A methionine on a strand of the Nocardia DUF4258 domain-containing protein marks this site, together with a leucine on the following strand, the short loop between them and a lysine on a nearby helix. The binder is a 118-residue nanobody, numbered sequentially rather than by an antibody scheme. All structures and outcomes here are computed, and none comes from an experiment.

Target sequence: MGRGGDGPPGTKVGPAATDADREALIHELQQAGVKFDPDKLVRIGRNADGKIIFLEQGNPRAGLQHVLSHANDFANKGIPENEIADVVMKAVTQGERVGVSGRDRPIYQIMHNGTLIRVAVTVGSNGFIVGANPVS

Starting binder: EVQLVESGGGLVQPGGSLRLSCAASDYIFRRNWIGWYRQAPGKGREFVAAINSRGITDYADSVKGRFTISRDNSKNTVYLQMNSLRAEDTAVYYCAAIIPVDINLKYWGQGTQVTVSS

Modelled complex:
């Protein structure tokens, strides 16, 4: 199973699948001078353009805590709270870009448990996930 | 037109392996997610695994690590490699095309029986 995204650690598109992949991406972020707290890192991955995208625990305005303010919206789409972080990372790293929500928030489409789901995700210029919510 | 043709079902002992195939028309193969669902007697169909044209995959938790979905673009065919089979994997397995324009719309094959038995 681990050979589906073959290549050296840190080169595979998608959420980091192993501790080695995770550590390689963290190292790359640190070398690029990106400020983040590794102890509060929830998920990290690489999108199709090769950019590192990451989700921290955050606060009410940004990060996982902010994303979870939409937990009821995710639940209405069949996504329980404990799956939200994975869905958001999958969307922004592996999802198909299918539109824009509001002014300029990308909408990504992914397959989750056999159902296509659309999620708008805001990512800062440094790769930090600011927020996310499901859309129709 | 939508055509999905499954093959590869059969009887296998617990712990064994089986590979299912789903051949799809070129239009369907290139534009949609192709996946596998299964239905045990007296139950509804449940998701197993799916793959899109870019090779992105999704798996049900119950099969992660045991099943691998893949595609062969030269044959317009999606494969499901099933390893470490268990009695609870016994079901009719259906290939489906999941249509992105109407996310609730699926086209189904006829199904192929997989039986895991001592």
């Amino acid at each position: 199973m681990g050979r589906g995204g073959d290549g050296p650690p840190g080169t595979k598109v998608g959420p980091a699948a192993t501790d080695a992949d995770r550590e390689a991406l963290i190292h790359e972020l640190q070398q690029a001078g990106v400020k983040f707290d590794p102890d509060k890192l929830v998920r990290i991955g690489r999108n199709a353009d090769g950019k590192i995208i990451f989700l921290e625990q955050g606060n009410p305005r940004a990060g996982l805590q902010h994303v979870l303010s939409h937990a009821n919206d995710f639940a209405n789409k069949g996504i329980p709270e404990n799956e939200i972080a994975d869905v958001v990372m999958k969307a922004v790293t592996q999802g198909e870009r299918v539109g824009v929500s509001g002014r300029d928030r990308p909408i990504y489409q992914i397959m989750h448990n056999g159902t296509l789901i659309r999620v708008a995700v805001t990512v800062g210029s440094n790769g930090f996930i600011v927020g996310a919510n499901p859309v129709s | 037109e939508v055509q999905l043709v499954e093959s590869g079902g059969g009887l296998v002992q617990p712990g064994g392996s089986l590979r299912l195939s789903c051949a799809a028309s070129d239009y369907i193969f290139r534009r949609n997610w192709i996946g596998w669902y299964r239905q045990a007697p007296g139950k509804g169909r449940e998701f197993v695994a799916a793959i899109n044209s870019r090779g992105i995959t999704d798996y049900a938790d119950s099969v992660k690590g045991r099943f691998t979905i893949s595609r062969d673009n030269s044959k317009n065919t999606v494969y499901l490699q099933m390893n470490s089979l268990r009695a609870e994997d016994t079901a009719v397995y259906y290939c489906a095309a999941i249509i992105p324009v109407d996310i609730n719309l699926k086209y189904w094959g006829q199904g192929t029986q997989v039986t895991v038995s001592s």

At the start, binder W33 and I98 rest against target M111 and L116, framework residues Y37 and F47 meet the target's N113–G114 loop, and CDR2 reaches target K90 and Q94. Each round mutates the best design so far, called the template, and is compared with it.

Round 1 makes V101→T and I103→L in CDR3, where V101 has no lasting contact and I103 leans on target L116. After these mutations, the binder is predicted to bind tighter, and both enter the template. Neither new residue holds a steady contact in this model, so the contacts do not explain the gain.

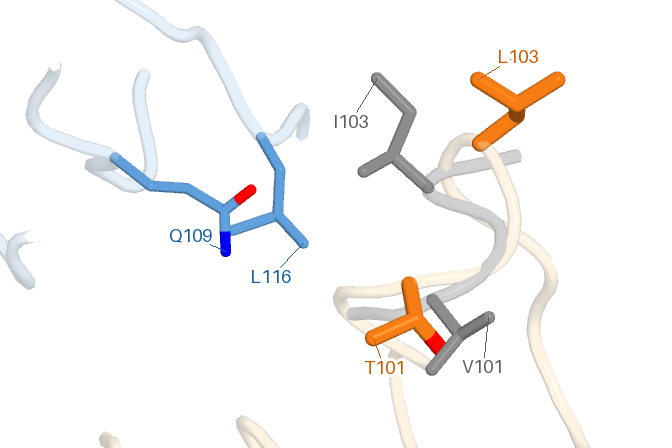
I103→L and V101→T, with old side chains in gray, new ones in orange, and target Q109 and L116 in blue. The close-ups each come from a single predicted structure, whose polar contacts are dashed; a bond that most other predictions lack is treated as absent in the text.

Round 2 makes D58→M in CDR2. The aspartate forms a salt bridge with target K90, lies against M111 and H112, and hydrogen bonds to the backbone of N113 and G114. The variant's affinity is estimated to be far lower than the template's. It cannot be placed reliably on the target, plausibly because methionine supplies neither the charge nor the hydrogen bonds of a carboxylate.

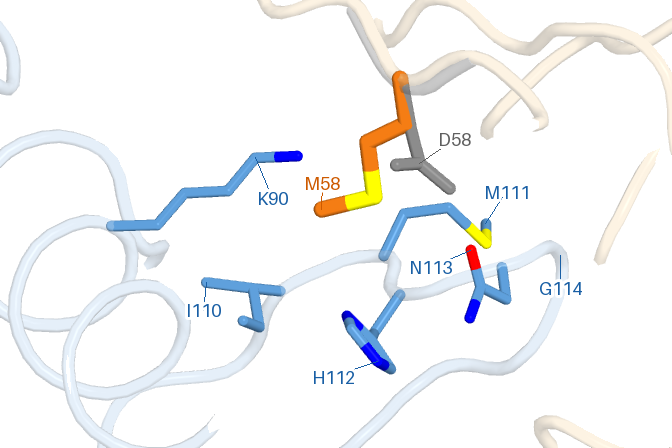
D58→M laid onto the template's pose, with target K90 and I110 through G114.

Round 3 combines D58→W with N104→E and K106→Q in CDR3. D58 ties target K90 to the loop, binder N104 touches target T115 and L116 and bonds to the latter's backbone, and binder K106 grazes target G114. Together the mutations severely compromise predicted affinity. No dependable pose emerges. Losing the aspartate could be enough, though the three effects cannot be separated.

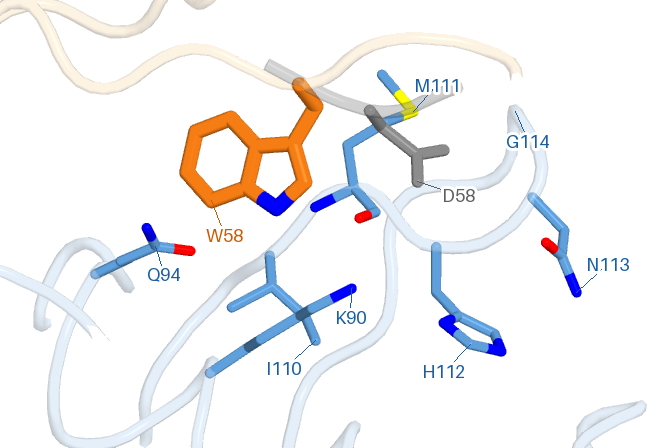
D58→W with target K90, Q94 and I110 through G114.

Round 4 makes W33→P in CDR1, replacing a ring that covers target M111 and L116. The prediction for this variant is that it binds the target worse, so the template stands. Proline reaches only M111, which binder A50 now also touches. The smaller residue probably leaves part of this hydrophobic patch uncovered.

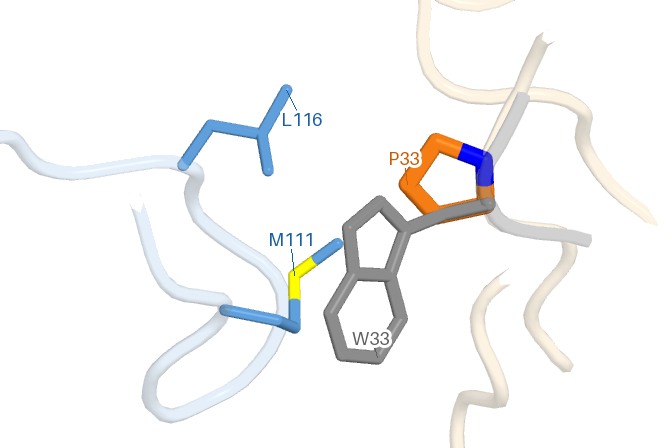
W33→P with target M111 and L116.

Round 5 makes P100→T at a CDR3 position that only brushes target Q109, L116 and R118. In this binder, the mutation boosts predicted binding, and it is carried forward. The backbone of T100 now hydrogen bonds to target Q109. Replacing proline frees an amide and relaxes the backbone, either of which may allow that bond.

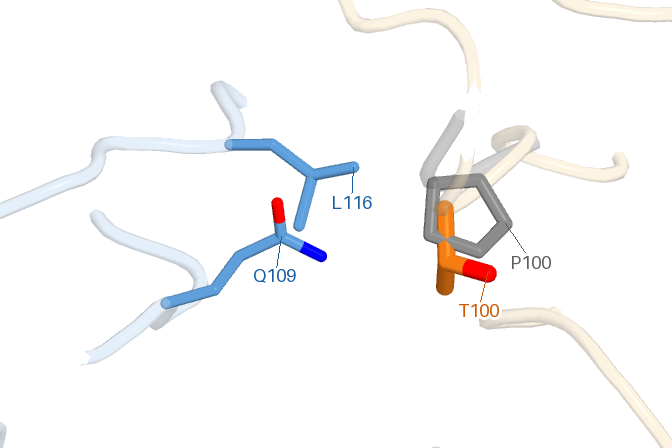
P100→T with target Q109 and L116.

Round 6 makes I99→L in CDR3, where the isoleucine has only glancing contact with target L116. After this mutation, the binder is expected to bind more loosely, and the template is kept. Leucine is just as peripheral, but binder T100 loses its bond to target Q109 while binder A50 meets target M111. The cost may therefore come indirectly, through the shape of CDR3.

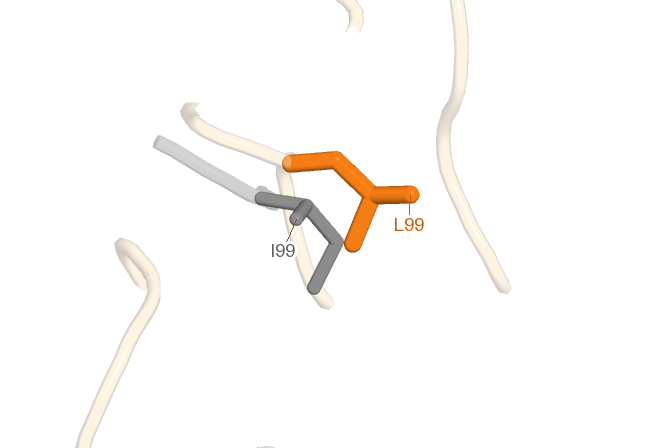
I99→L, with no target residue close enough to be drawn.

Round 7 combines R54→T and Y59→L in CDR2 with I98→T in CDR3. R54 bonds to the backbone of target Q94 and lies along E96, Y59 skims target N113, and I98 contacts target M111 and L116. The variant's estimated affinity falls far below the template's. T54 has no stable partner, L59 still skims the loop, and T98 keeps only L116. Losing hold of both Q94 and M111 may explain the drop.

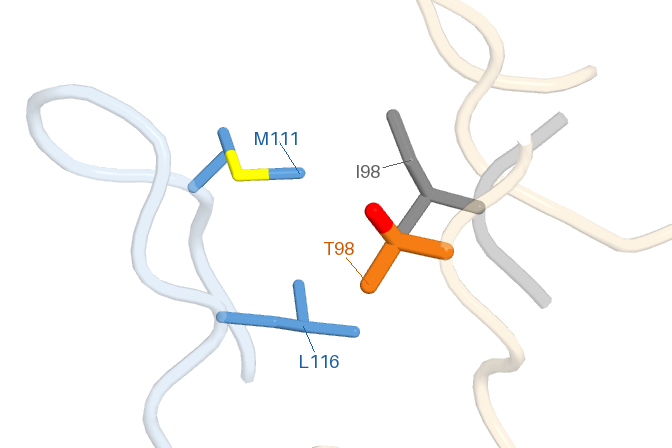
I98→T with target M111 and L116.

Round 8 makes D58→E, lengthening the acid that engages target K90 and M111 through G114. The mutation largely spares predicted affinity, but the template keeps aspartate. Glutamate retains the salt bridge and the M111 contact without the loop hydrogen bonds, and binder Y37 settles against target G114. Set beside methionine, this suggests that the charge matters more than those particular bonds.

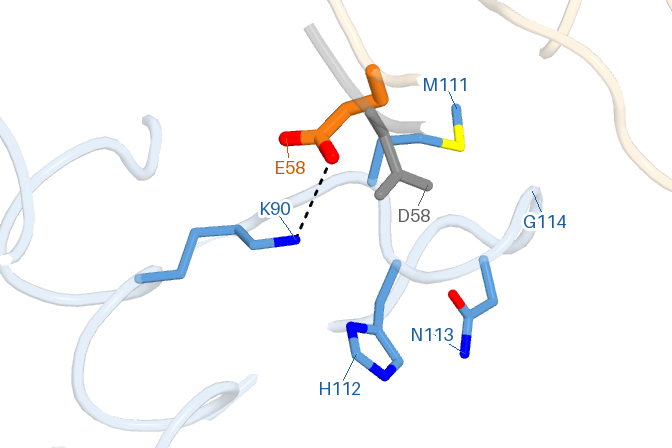
D58→E with target K90 and M111 through G114.

Round 9 makes W33→Y, R54→G and L103→I. W33 covers target M111 and L116, R54 holds target Q94 and E96, and L103 by now rests on target L116 and R118. The computed verdict is that this variant binds worse. Tyrosine keeps both partners, glycine has none, and I103 keeps only L116, while the backbone of binder T57 bonds to target K90. The contacts lost at 54 and 103 are plausible causes, though neither is isolated.

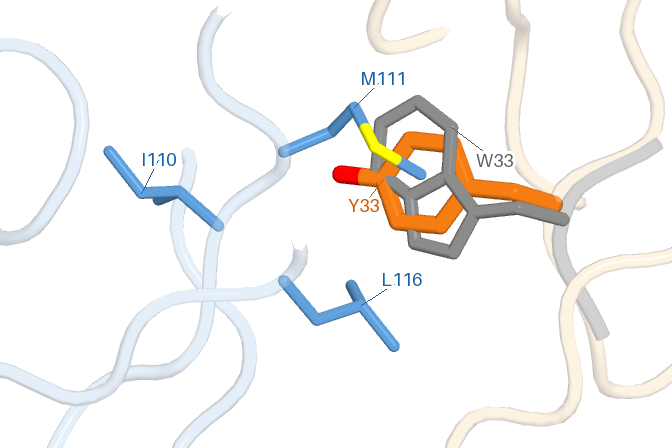
W33→Y with target I110, M111 and L116.

Round 10 makes D58→P, I99→V and T100→I. These replace the partner of target K90 and the loop, a light contact with target L116, and the residue bonded to target Q109. In this binder, the combination sharply reduces predicted binding. The pose shifts: P58 touches only target M111, V99 loses contact, and the I100 backbone bonds to target R118. Binder R54 trades its bond to target Q94 for a salt bridge with E96. The missing carboxylate is again a likely contributor.

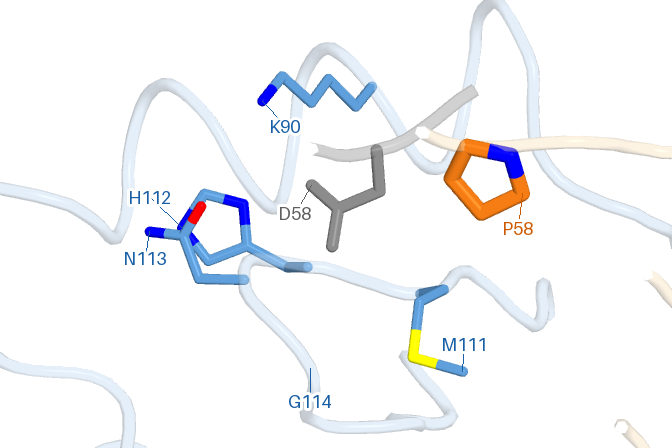
D58→P with target K90 and M111 through G114.

Round 11 makes Y59→R, I98→M and T100→D. Y59 grazes target N113, I98 sits on target M111 and L116, and T100 bonds to target Q109. After these mutations, the binder is predicted to bind much more loosely. M98 keeps both partners, but R59 and D100 find none. Despite some new contacts elsewhere, binder L103 leaves target L116 and R118, and binder D58 loses its bond to target G114. A rearranged CDR3 may be responsible.

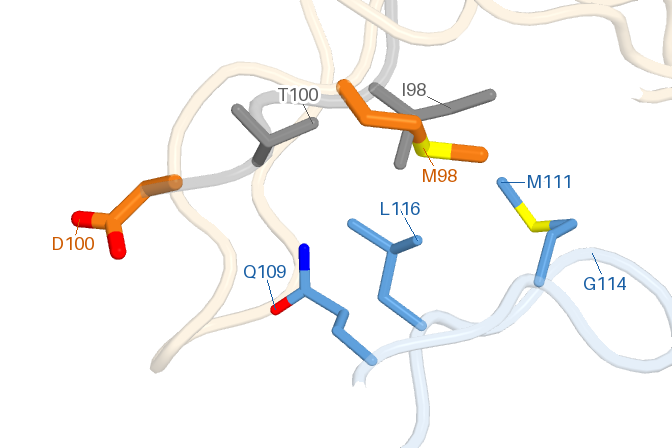
I98→M and T100→D with target Q109, M111, G114 and L116.

Round 12 pairs W33→M, over target M111 and L116, with T57→Q, at a CDR2 position just within reach of target K90. This variant's affinity is estimated to be far lower than the template's. Its placement is too uncertain to read contacts from. A flexible methionine may substitute poorly for the broad ring, but a change next to binder D58 could also matter.

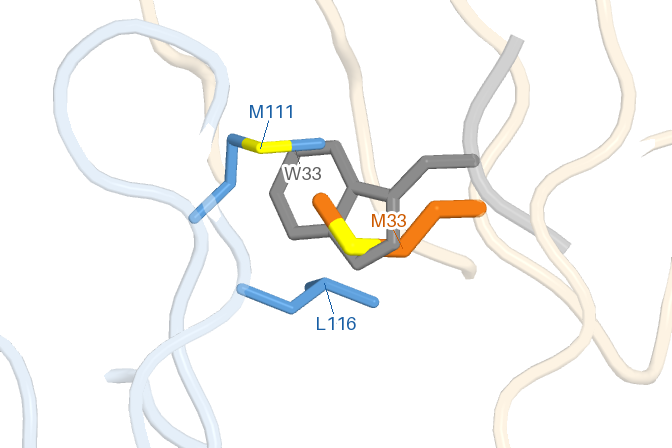
W33→M with target M111 and L116.

Round 13 pairs D58→I, at the link to target K90 and the loop, with I98→L, over target M111 and L116. The mutations heavily compromise modelled affinity. L98 keeps both contacts, whereas I58 retains only M111, and the binder's hydrogen bonds to target Q94 and Q109 disappear. New contacts with target G114 and I117 apparently cannot compensate, and the lost acid is the likelier cause.

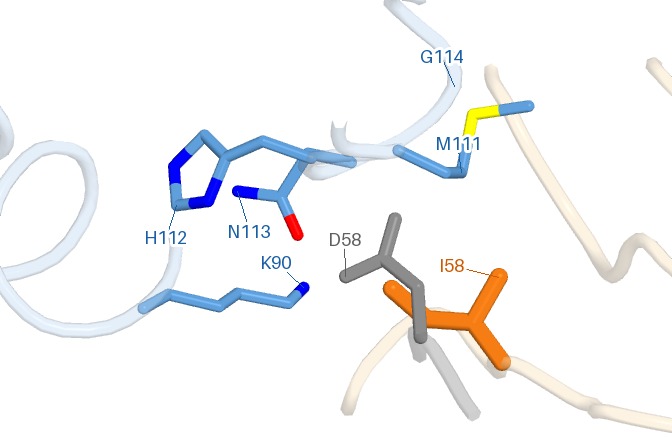
D58→I with target K90 and M111 through G114.

Round 14 makes I98→T alone, at the same contact with target M111 and L116. Here the prediction is that the variant binds about the same, and the template is unchanged. Threonine, branched like isoleucine, still reaches both residues. The drop in round 7 therefore probably arises from the CDR2 mutations or from the combination.

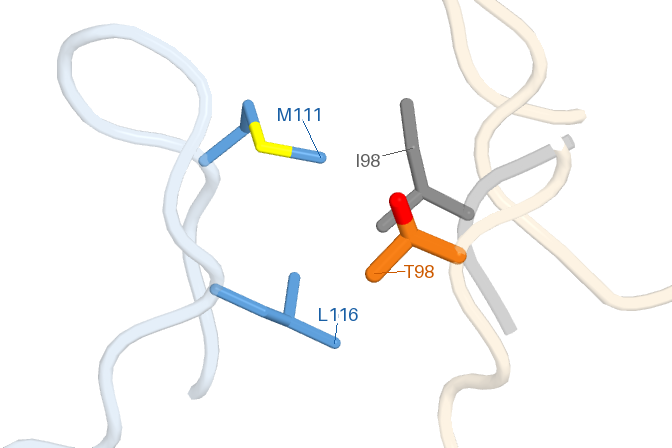
I98→T with target M111 and L116.

Round 15 makes W33→V and I99→E, changing the ring over target M111 and L116 and a residue at the fringe of L116. In this binder, the pair greatly reduces predicted binding. The variant has no trustworthy pose. Less hydrophobic cover and a new charge near the patch could each contribute.

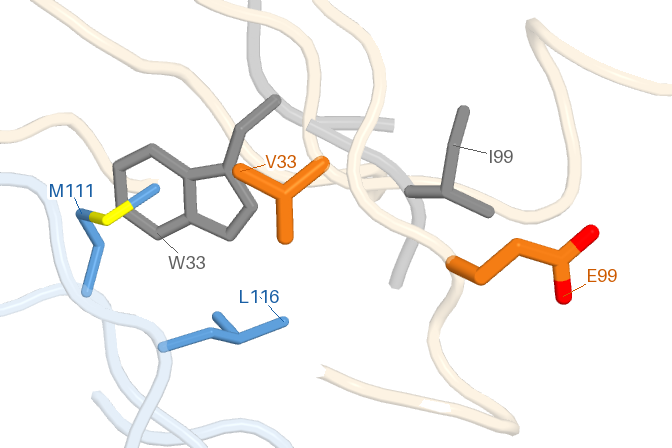
W33→V and I99→E with target M111 and L116.

Round 16 makes W33→P, I98→L and I99→L. W33 and I98 share target M111 and L116, while I99 brushes the latter. After these mutations, the binder is predicted to bind tighter, and all three join the template. P33 now reaches both M111 and L116, L98 lies on target T115 and L116, and L99 stays peripheral. Binder N52 gains target M111 and binder Y37 presses on target G114, although the bonds from D58 to target G114 and from T100 to target Q109 are lost.

W33→P and I99→L each weaken predicted binding when made alone, so their effects depend on their neighbors. The three residues probably repack around the patch as a group.

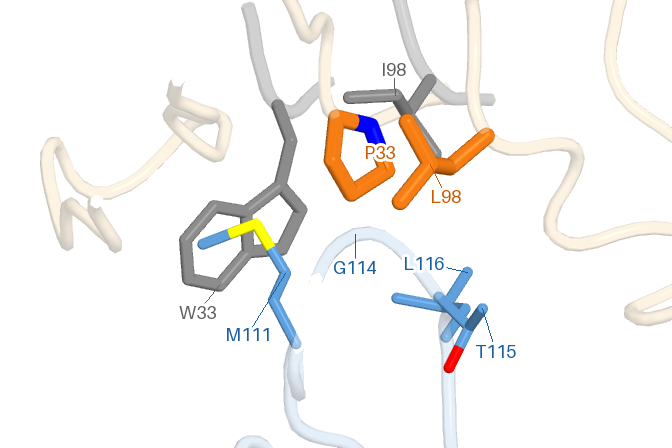
I98→L and W33→P with target M111, G114, T115 and L116.

Round 17 makes R54→K, D58→Y and L103→N. In this template R54 holds target Q94 and E96, D58 keeps only a bond to the backbone of target N113, and L103 rests on target L116 and R118. The variant's affinity is estimated to be far lower than the template's. It yields no reliable placement, perhaps because three separate footholds change at once.

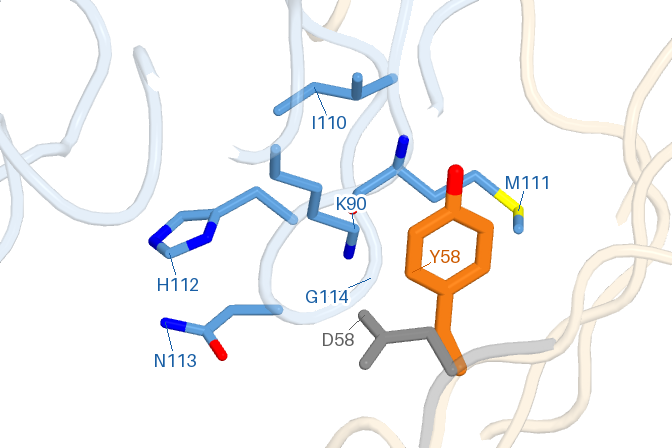
D58→Y laid onto the template's pose, with target K90 and I110 through G114.

The best design is the one from round 16, carrying W33→P, I98→L, I99→L, P100→T, V101→T and I103→L. It is predicted to bind far better than the starting binder, with moderate confidence in the modelled interface.

Final binder: EVQLVESGGGLVQPGGSLRLSCAASDYIFRRNPIGWYRQAPGKGREFVAAINSRGITDYADSVKGRFTISRDNSKNTVYLQMNSLRAEDTAVYYCAALLTTDLNLKYWGQGTQVTVSS

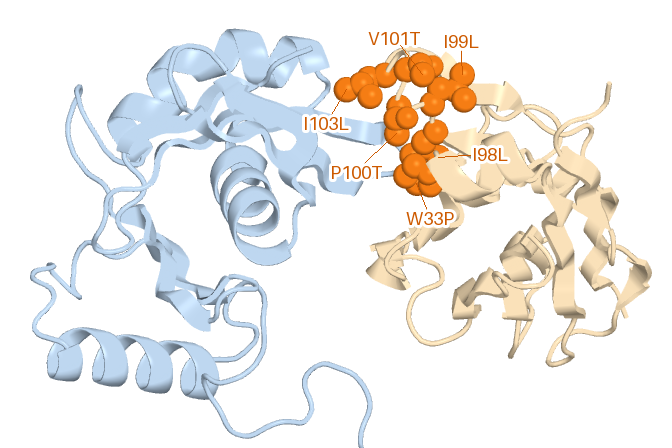
The final complex, with the target in pale blue, the binder in pale orange, and side chains that differ from the start as orange spheres.

Against this target, the predictions most consistently favor an acid at binder position 58, facing target K90 and the N113 loop. Aspartate and glutamate fare similarly, and every variant with an uncharged residue there does far worse, though only methionine is tested alone. The final model lacks the salt bridge, so pairing with K90 may not be the whole reason.

They also favor close, largely nonpolar cover for target M111 and L116 from binder positions 33, 98 and 103. Tryptophan at 33 works with isoleucine or threonine at 98, while proline does better only in the company of leucines at 98 and 99. Threonine is preferred to proline at 100, where the backbone can bond to target Q109 or R118. Binder R54 is worth keeping beside target Q94 and E96, although it is only ever replaced alongside other mutations, and binder Y37 and F47 hold the target loop but remain untested. The predictions argue against removing the acid at 58, against shrinking residue 33 without refitting CDR3 and, more tentatively, against placing acids at 99 or 100.